Interviewer: The target is an ABM domain-containing protein from Helotiales: MRLRRFALWWCIHLIAIIFPKEGKADRVAELLDEISTHIKATEPGTLKYEIKKEVNKKTGAVEIIMFESYKDRTAIAAHGSSEEFKAFGKKLKDEDLIAKPMELKFLKHVGGFSSRL

The starting nanobody, numbered sequentially, is: QVQLVESGGGLVQAGGSLRLSCAASGFTFFNLAMAWFRRAPGKEREFVAAIDLFSDSTFYTDSVKGRFTISRDHAKNTVSLQMNSLRPEDTAVYYCATKDYFRNTDYWGQGTRVTVSA

Predicted complex (target, then binder):
Amino acid sequence: MRLRRFALWWCIHLIAIIFPKEGKADRVAELLDEISTHIKATEPGTLKYEIKKEVNKKTGAVEIIMFESYKDRTAIAAHGSSEEFKAFGKKLKDEDLIAKPMELKFLKHVGGFSSRL
Amino acid sequence: QVQLVESGGGLVQAGGSLRLSCAASGFTFFNLAMAWFRRAPGKEREFVAAIDLFSDSTFYTDSVKGRFTISRDHAKNTVSLQMNSLRPEDTAVYYCATKDYFRNTDYWGQGTRVTVSA
């Protein structure tokens, strides 16, 4: 508990907002879920990699929001340059899946608790 | 440090073509896209085209779709805008731009002037 809370204060946290074309959000989520298994096995510096999709959206295309945490900048660089992540990028183009480039927000932990899971 | 230098502007008759280039340096993986914007005389800057540097997916404003093509040369680290079937309404200063999401900072080139005569 204390070590996990301490890591939350010193790790690098971000969200990535992905903008699938209308009707393509499930396909993008599927591709991300496929690579997440490889990330968990091969990227020990990627501490959190959660894929979430908007629900109950009334108009417009559904957005996918990634919740990511990294041990340090080296871990971010390793993830960003991985062959599996590059292959995901190629599929985004080949299948024409996104309406615009993704956006990032870098975040600081300021309180609360992490998962009880 | 991000640096952007545009080139390729000039004077062209309506119906003609121009190719703009943007030479980029100092990018990291937090520079996720490269975009072209333009500012016509007396108007605000508007989005023209973008390329996603992660996927190479391309995006265009409606008024240029089918006429302009954004592309990237991975070896030279340049992004180009091929402008075909030019109209007088395309007359503007064209800027390339990127955002560094880690620094939360926008970077702009100096601009290159495109004039399309009737």

Designer: All structures and binding effects here are predicted, not measured.

Interviewer: What does leucine in place of Tyr101 do in the binder's CDR3 loop?

Designer: The modelled interaction gets much weaker. Tyrosine lies against the target's strand residues Glu103 and Leu104, whereas the leucine variant has no reliable placement. A broad ring may suit that surface.

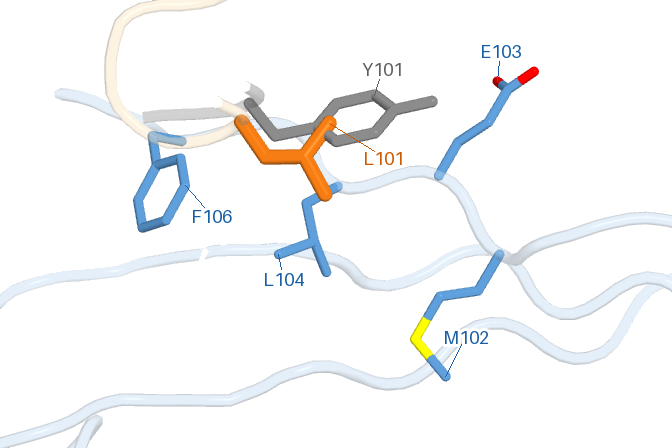
Leucine (orange) replaces binder Tyr101 (gray) beside target Glu103 and Leu104 (blue). The close-ups each come from a single predicted structure, whose polar contacts are dashed; the text counts only contacts that most of the models share.

Interviewer: And glycine in place of Asp52, in CDR2?

Designer: That greatly weakens the modelled interaction. Aspartate rests against target Pro101; with glycine, the pose is uncertain. Removing the side chain may loosen the loop.

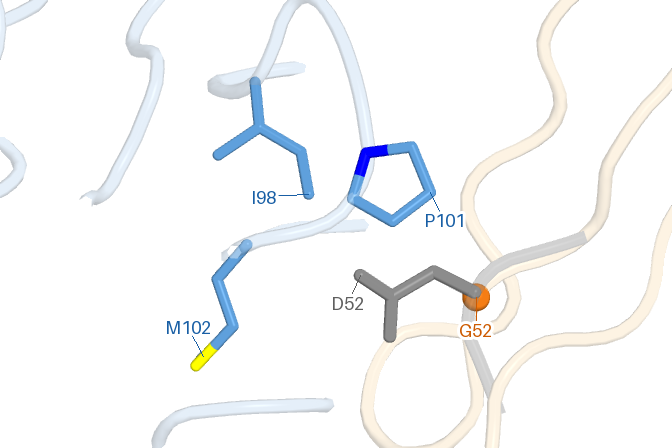
Glycine replaces binder Asp52, overlaid on the earlier pose near target Pro101.

Interviewer: What about leucine in place of Phe102, in CDR3?

Designer: The modelled interaction is far weaker. Phenylalanine meets target Phe106, and leucine leaves no dependable pose, so being hydrophobic seems insufficient here.

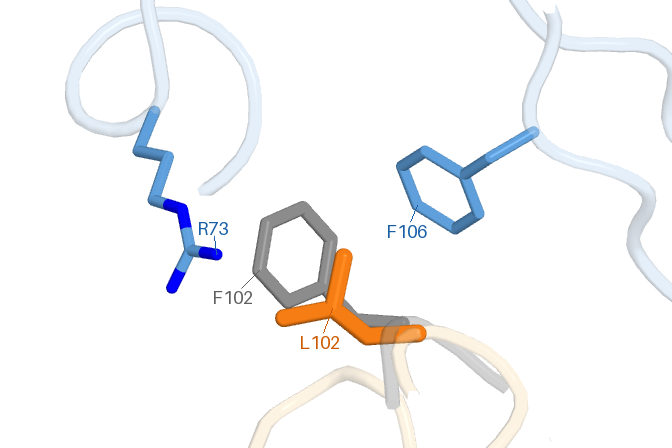
Leucine replaces binder Phe102 near target Arg73 and Phe106.

Interviewer: Arginine in place of Phe30, in CDR1?

Designer: It weakens the modelled interaction sharply. The ring touches target Ile76 and Phe106, a greasy patch that probably accommodates a charge poorly. The variant's position is unresolved.

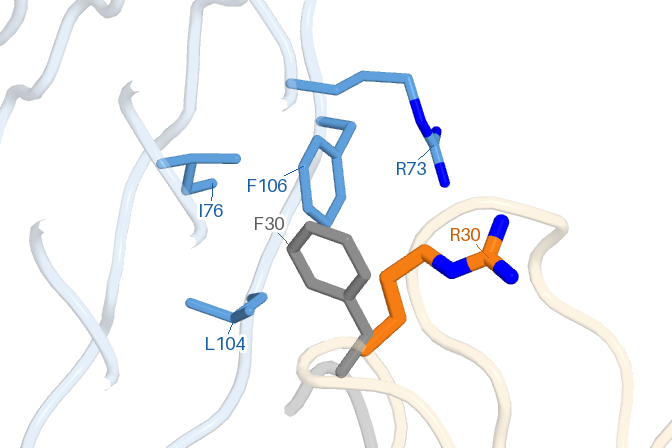
Arginine replaces binder Phe30 near target Ile76 and Phe106.

Interviewer: How does proline in place of Ser55 fare in CDR2?

Designer: The modelled interaction becomes much weaker. Serine sits against Gly89 and Leu92 on a target helix. Proline yields no trustworthy pose, perhaps because its ring constrains the loop's backbone.

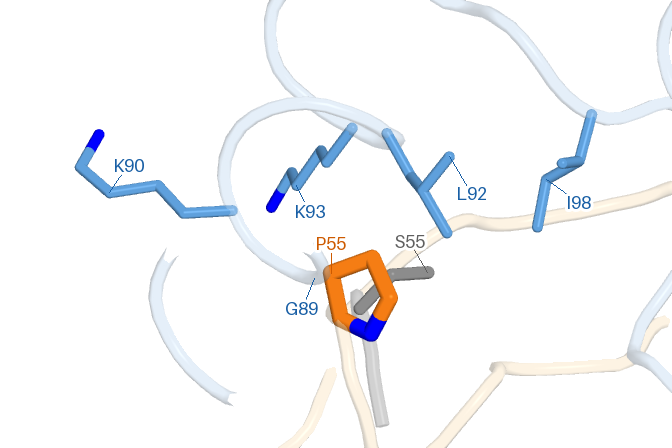
Proline replaces binder Ser55, overlaid on the earlier pose near target Gly89 and Leu92.

Interviewer: And threonine in place of Ser57, in the same loop?

Designer: The modelled interaction gets weaker. Both side chains touch target Ile98, so the contacts don't explain the loss.

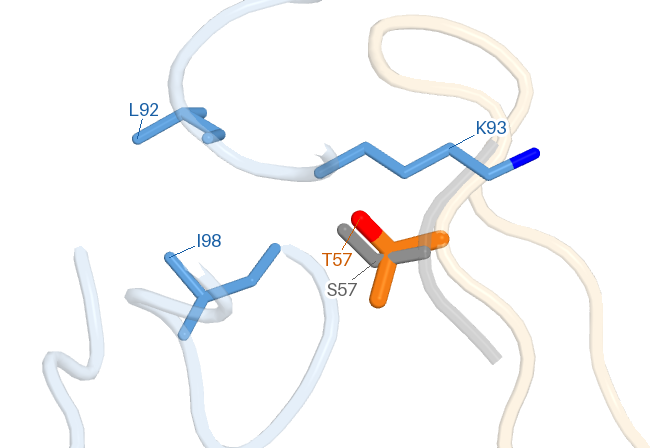
Threonine replaces binder Ser57 near target Leu92, Lys93 and Ile98.

Interviewer: What comes of isoleucine in place of Met34, in CDR1?

Designer: The modelled interaction is essentially unchanged. Neither residue keeps steady contact with the target, and methionine stays.

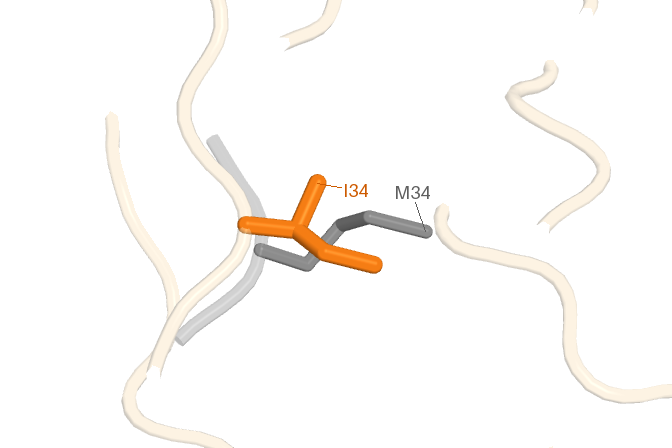
Isoleucine replaces binder Met34, with no target residue close enough to draw.

Interviewer: Back in CDR3, valine in place of Phe102?

Designer: This swap leaves the modelled interaction far weaker, with no clear pose. Valine may be too short to cover target Phe106 as the ring does.

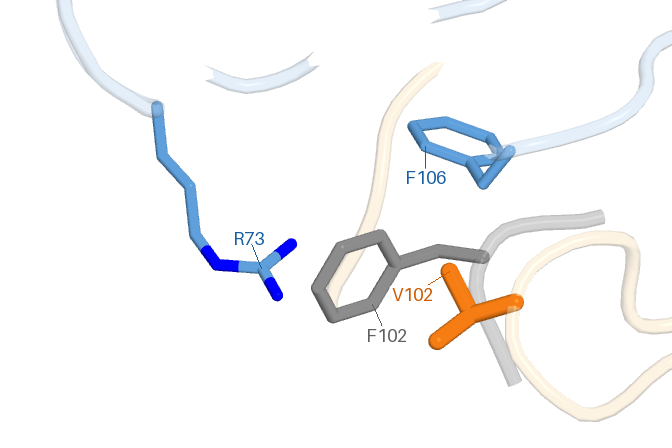
Valine replaces binder Phe102 near target Arg73 and Phe106.

Interviewer: Suppose a trial puts tyrosine in place of Phe30, glutamate in place of Ala33 and alanine in place of Tyr101?

Designer: The modelled interaction weakens. Originally, Phe30 meets target Ile76 and Phe106, Ala33 in CDR1 meets target Pro101, and Tyr101 meets target Glu103 and Leu104. The variant cannot be placed reliably. Added polarity or the lost ring could matter, but the effects aren't separable.

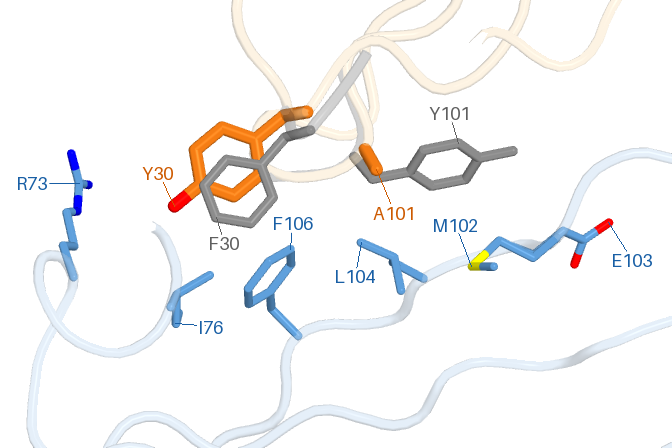
Tyrosine and alanine replace binder Phe30 and Tyr101 near target Ile76, Glu103, Leu104 and Phe106.

Interviewer: What about glutamine in place of the binder's Phe102?

Designer: The modelled interaction is much weaker, and the pose is in doubt. A neutral amide apparently cannot make up for the ring's contact with target Phe106. The starting nanobody remains the best design so far.

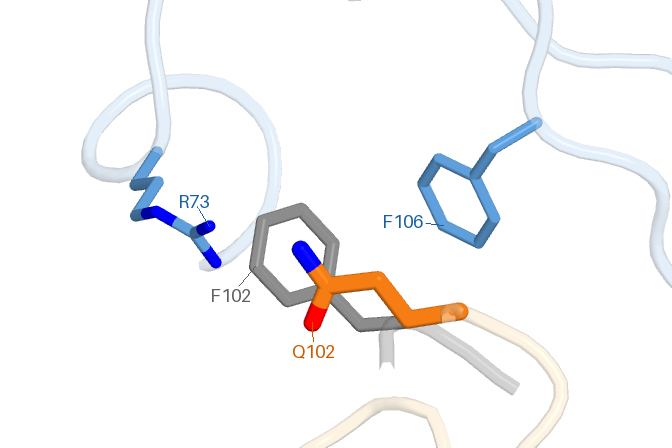
Glutamine replaces binder Phe102 near target Arg73 and Phe106.

Interviewer: And leucine in place of Phe29, in CDR1?

Designer: The modelled interaction gets stronger. Contact shifts along a target helix from Ile76 to Ala77, where the smaller hydrophobic side chain may fit more comfortably. This becomes the best design so far.

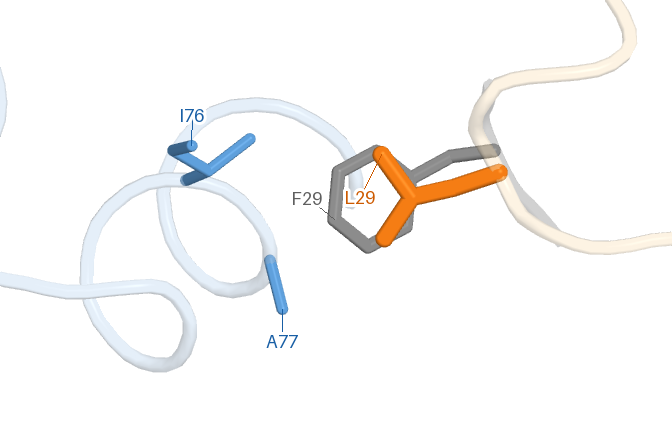
Leucine replaces binder Phe29 near target Ile76 and Ala77.

Interviewer: On that design, what about methionine in place of both Asp52 and Phe54, with isoleucine in place of Phe102?

Designer: Together they make the modelled interaction far weaker. Beforehand, Phe54 in CDR2 nestles among target Phe85, Phe88, Gly89, Leu92 and Met102. Binder Asp52 touches target Pro101, and binder Phe102 now reaches target Arg73 as well as Phe106. Afterwards, no convincing pose emerges. Losing the rings may cost packing, though no single swap can be blamed.

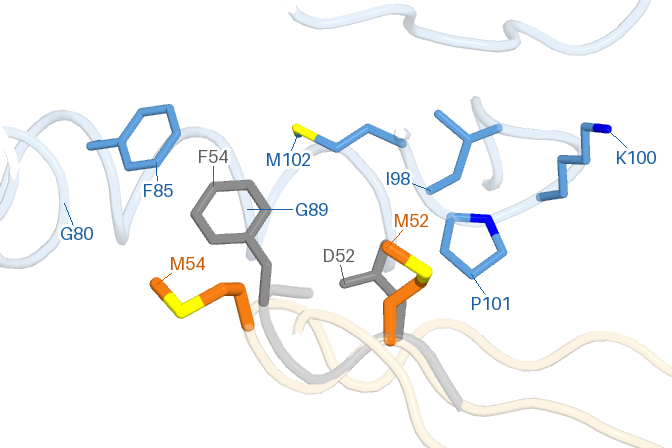
Methionines replace binder Asp52 and Phe54, overlaid on the earlier pose near target Phe85, Gly89, Pro101 and Met102.

Interviewer: How does leucine in place of Phe102 fare now that the binder carries Leu29?

Designer: The modelled interaction gets weaker. Leucine keeps the contact with target Phe106 but loses Arg73, while binder Leu29 picks up target Ile76. That gain seems not to compensate.

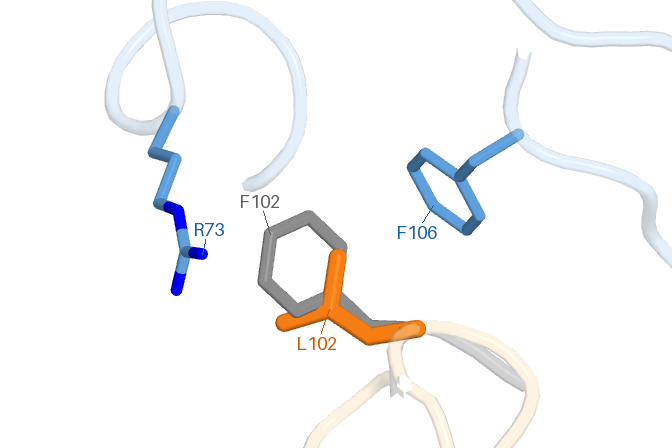
Leucine replaces binder Phe102 near target Arg73 and Phe106.

Interviewer: And threonine in place of the binder's Asp52?

Designer: The modelled interaction weakens greatly. Aspartate lies against target Pro101, while threonine, like glycine, leaves the placement uncertain. Aspartate's shape or charge may support the loop, but that contact alone doesn't explain it.

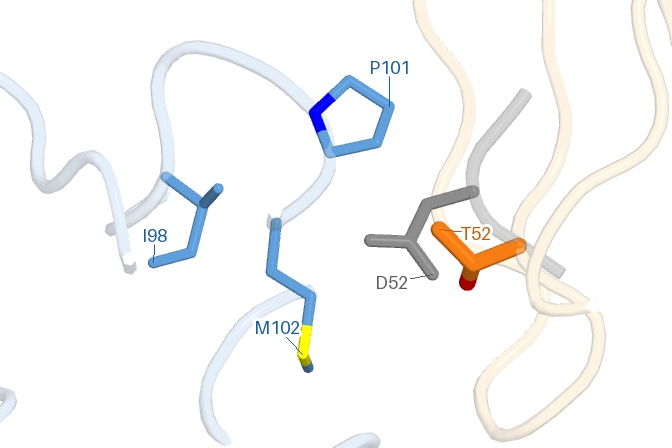
Threonine replaces binder Asp52 near target Ile98, Pro101 and Met102.

Interviewer: What about a trial with threonine in place of Ser55, tryptophan in place of Tyr101 and glutamate in place of Phe102?

Designer: The modelled interaction strengthens, making this the best design so far. Thr55 keeps the contacts with target Gly89 and Leu92, and Trp101 those with target Glu103 and Leu104. Glu102 still touches target Phe106 and forms a salt bridge with Arg73. Elsewhere, binder Phe30 gains target Leu104, and binder Phe54 loses target Leu92.

Pairing opposite charges may supply what leucine, valine and glutamine cannot at position 102. Still, the swaps arrive together, so none earns the credit alone.

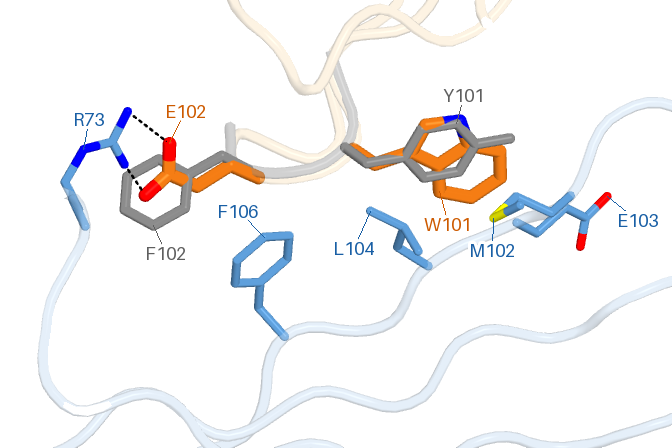
Tryptophan and glutamate replace binder Tyr101 and Phe102 near target Arg73, Glu103, Leu104 and Phe106.

Interviewer: From there, methionine in place of the binder's Ser57?

Designer: The modelled interaction grows stronger, and the swap is kept. In this design serine only grazes target Lys93, whereas methionine lies against Leu92, Lys93, Asp96 and Ile98. Its long, flexible side chain probably fills space between the target's helix and the adjoining loop. The gain comes despite binder Phe30 losing target Leu104 and binder Asp56 losing target Lys93.

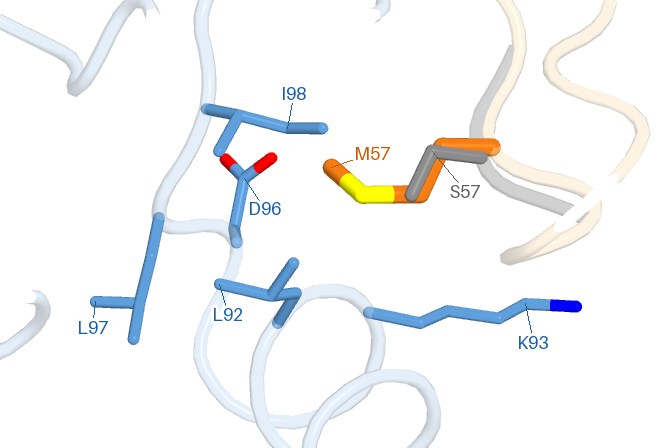
Methionine replaces binder Ser57 near target Leu92, Lys93, Asp96 and Ile98.

Interviewer: And threonine in place of that Met57?

Designer: The modelled interaction gets much weaker. Threonine merely brushes target Lys93 and Ile98 and loses Leu92 and Asp96, suggesting that reach matters here.

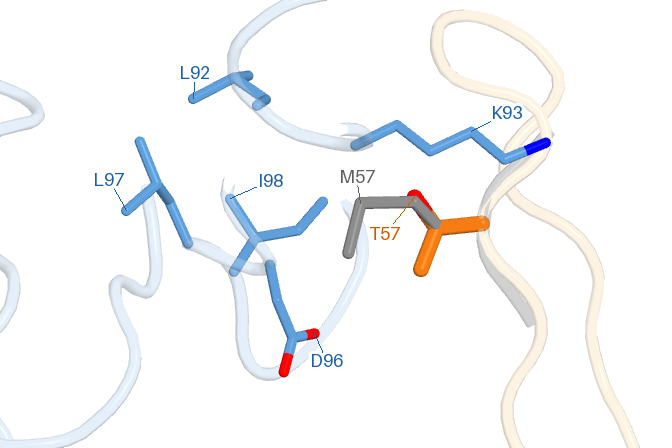
Threonine replaces binder Met57 near target Leu92, Lys93, Asp96 and Ile98.

Interviewer: Which design is best overall?

Designer: The one carrying Leu29, Thr55, Met57, Trp101 and Glu102. Its modelled interaction is far stronger than the starting nanobody's, and its interface is confidently predicted.

Its sequence is: QVQLVESGGGLVQAGGSLRLSCAASGFTLFNLAMAWFRRAPGKEREFVAAIDLFTDMTFYTDSVKGRFTISRDHAKNTVSLQMNSLRPEDTAVYYCATKDWERNTDYWGQGTRVTVSA

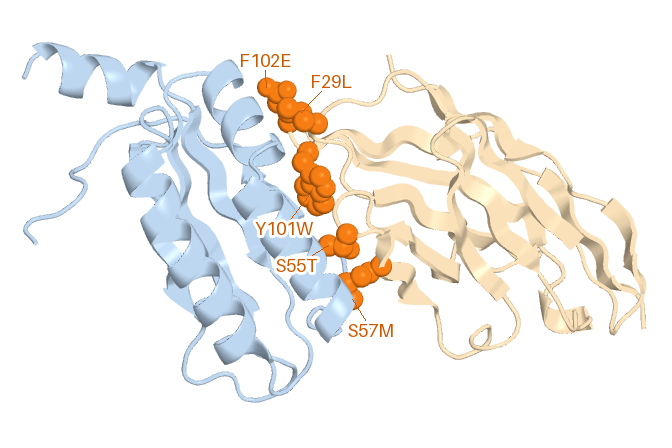
The final complex shows the target in pale blue and the binder in pale orange, with side chains that differ from the start as orange spheres.

Interviewer: So what does this target want from a binder?

Designer: The predictions favor broad, largely hydrophobic packing. In CDR1, that means leucine at 29 against target Ala77 and phenylalanine at 30 against target Ile76 and Phe106. Binder Leu32 and Ala33 cover target Pro101, Met102 and Leu104.

In CDR2, they favor aspartate at 52 beside target Pro101, serine or threonine at 55 against the helix, and methionine's reach at 57. Binder Phe54 sits by target Phe85 and Phe88, and binder Phe59 along the target loop from Ile98 to Pro101, though neither is varied alone.

In CDR3, they favor a large aromatic at 101 over the target's strand. Position 102 suits a residue that engages both target Phe106 and Arg73: phenylalanine, or glutamate in the company of Thr55 and Trp101.

They disfavor arginine at 30, glycine or threonine at 52, proline at 55, threonine at 57, leucine at 101, and leucine, valine or glutamine at 102.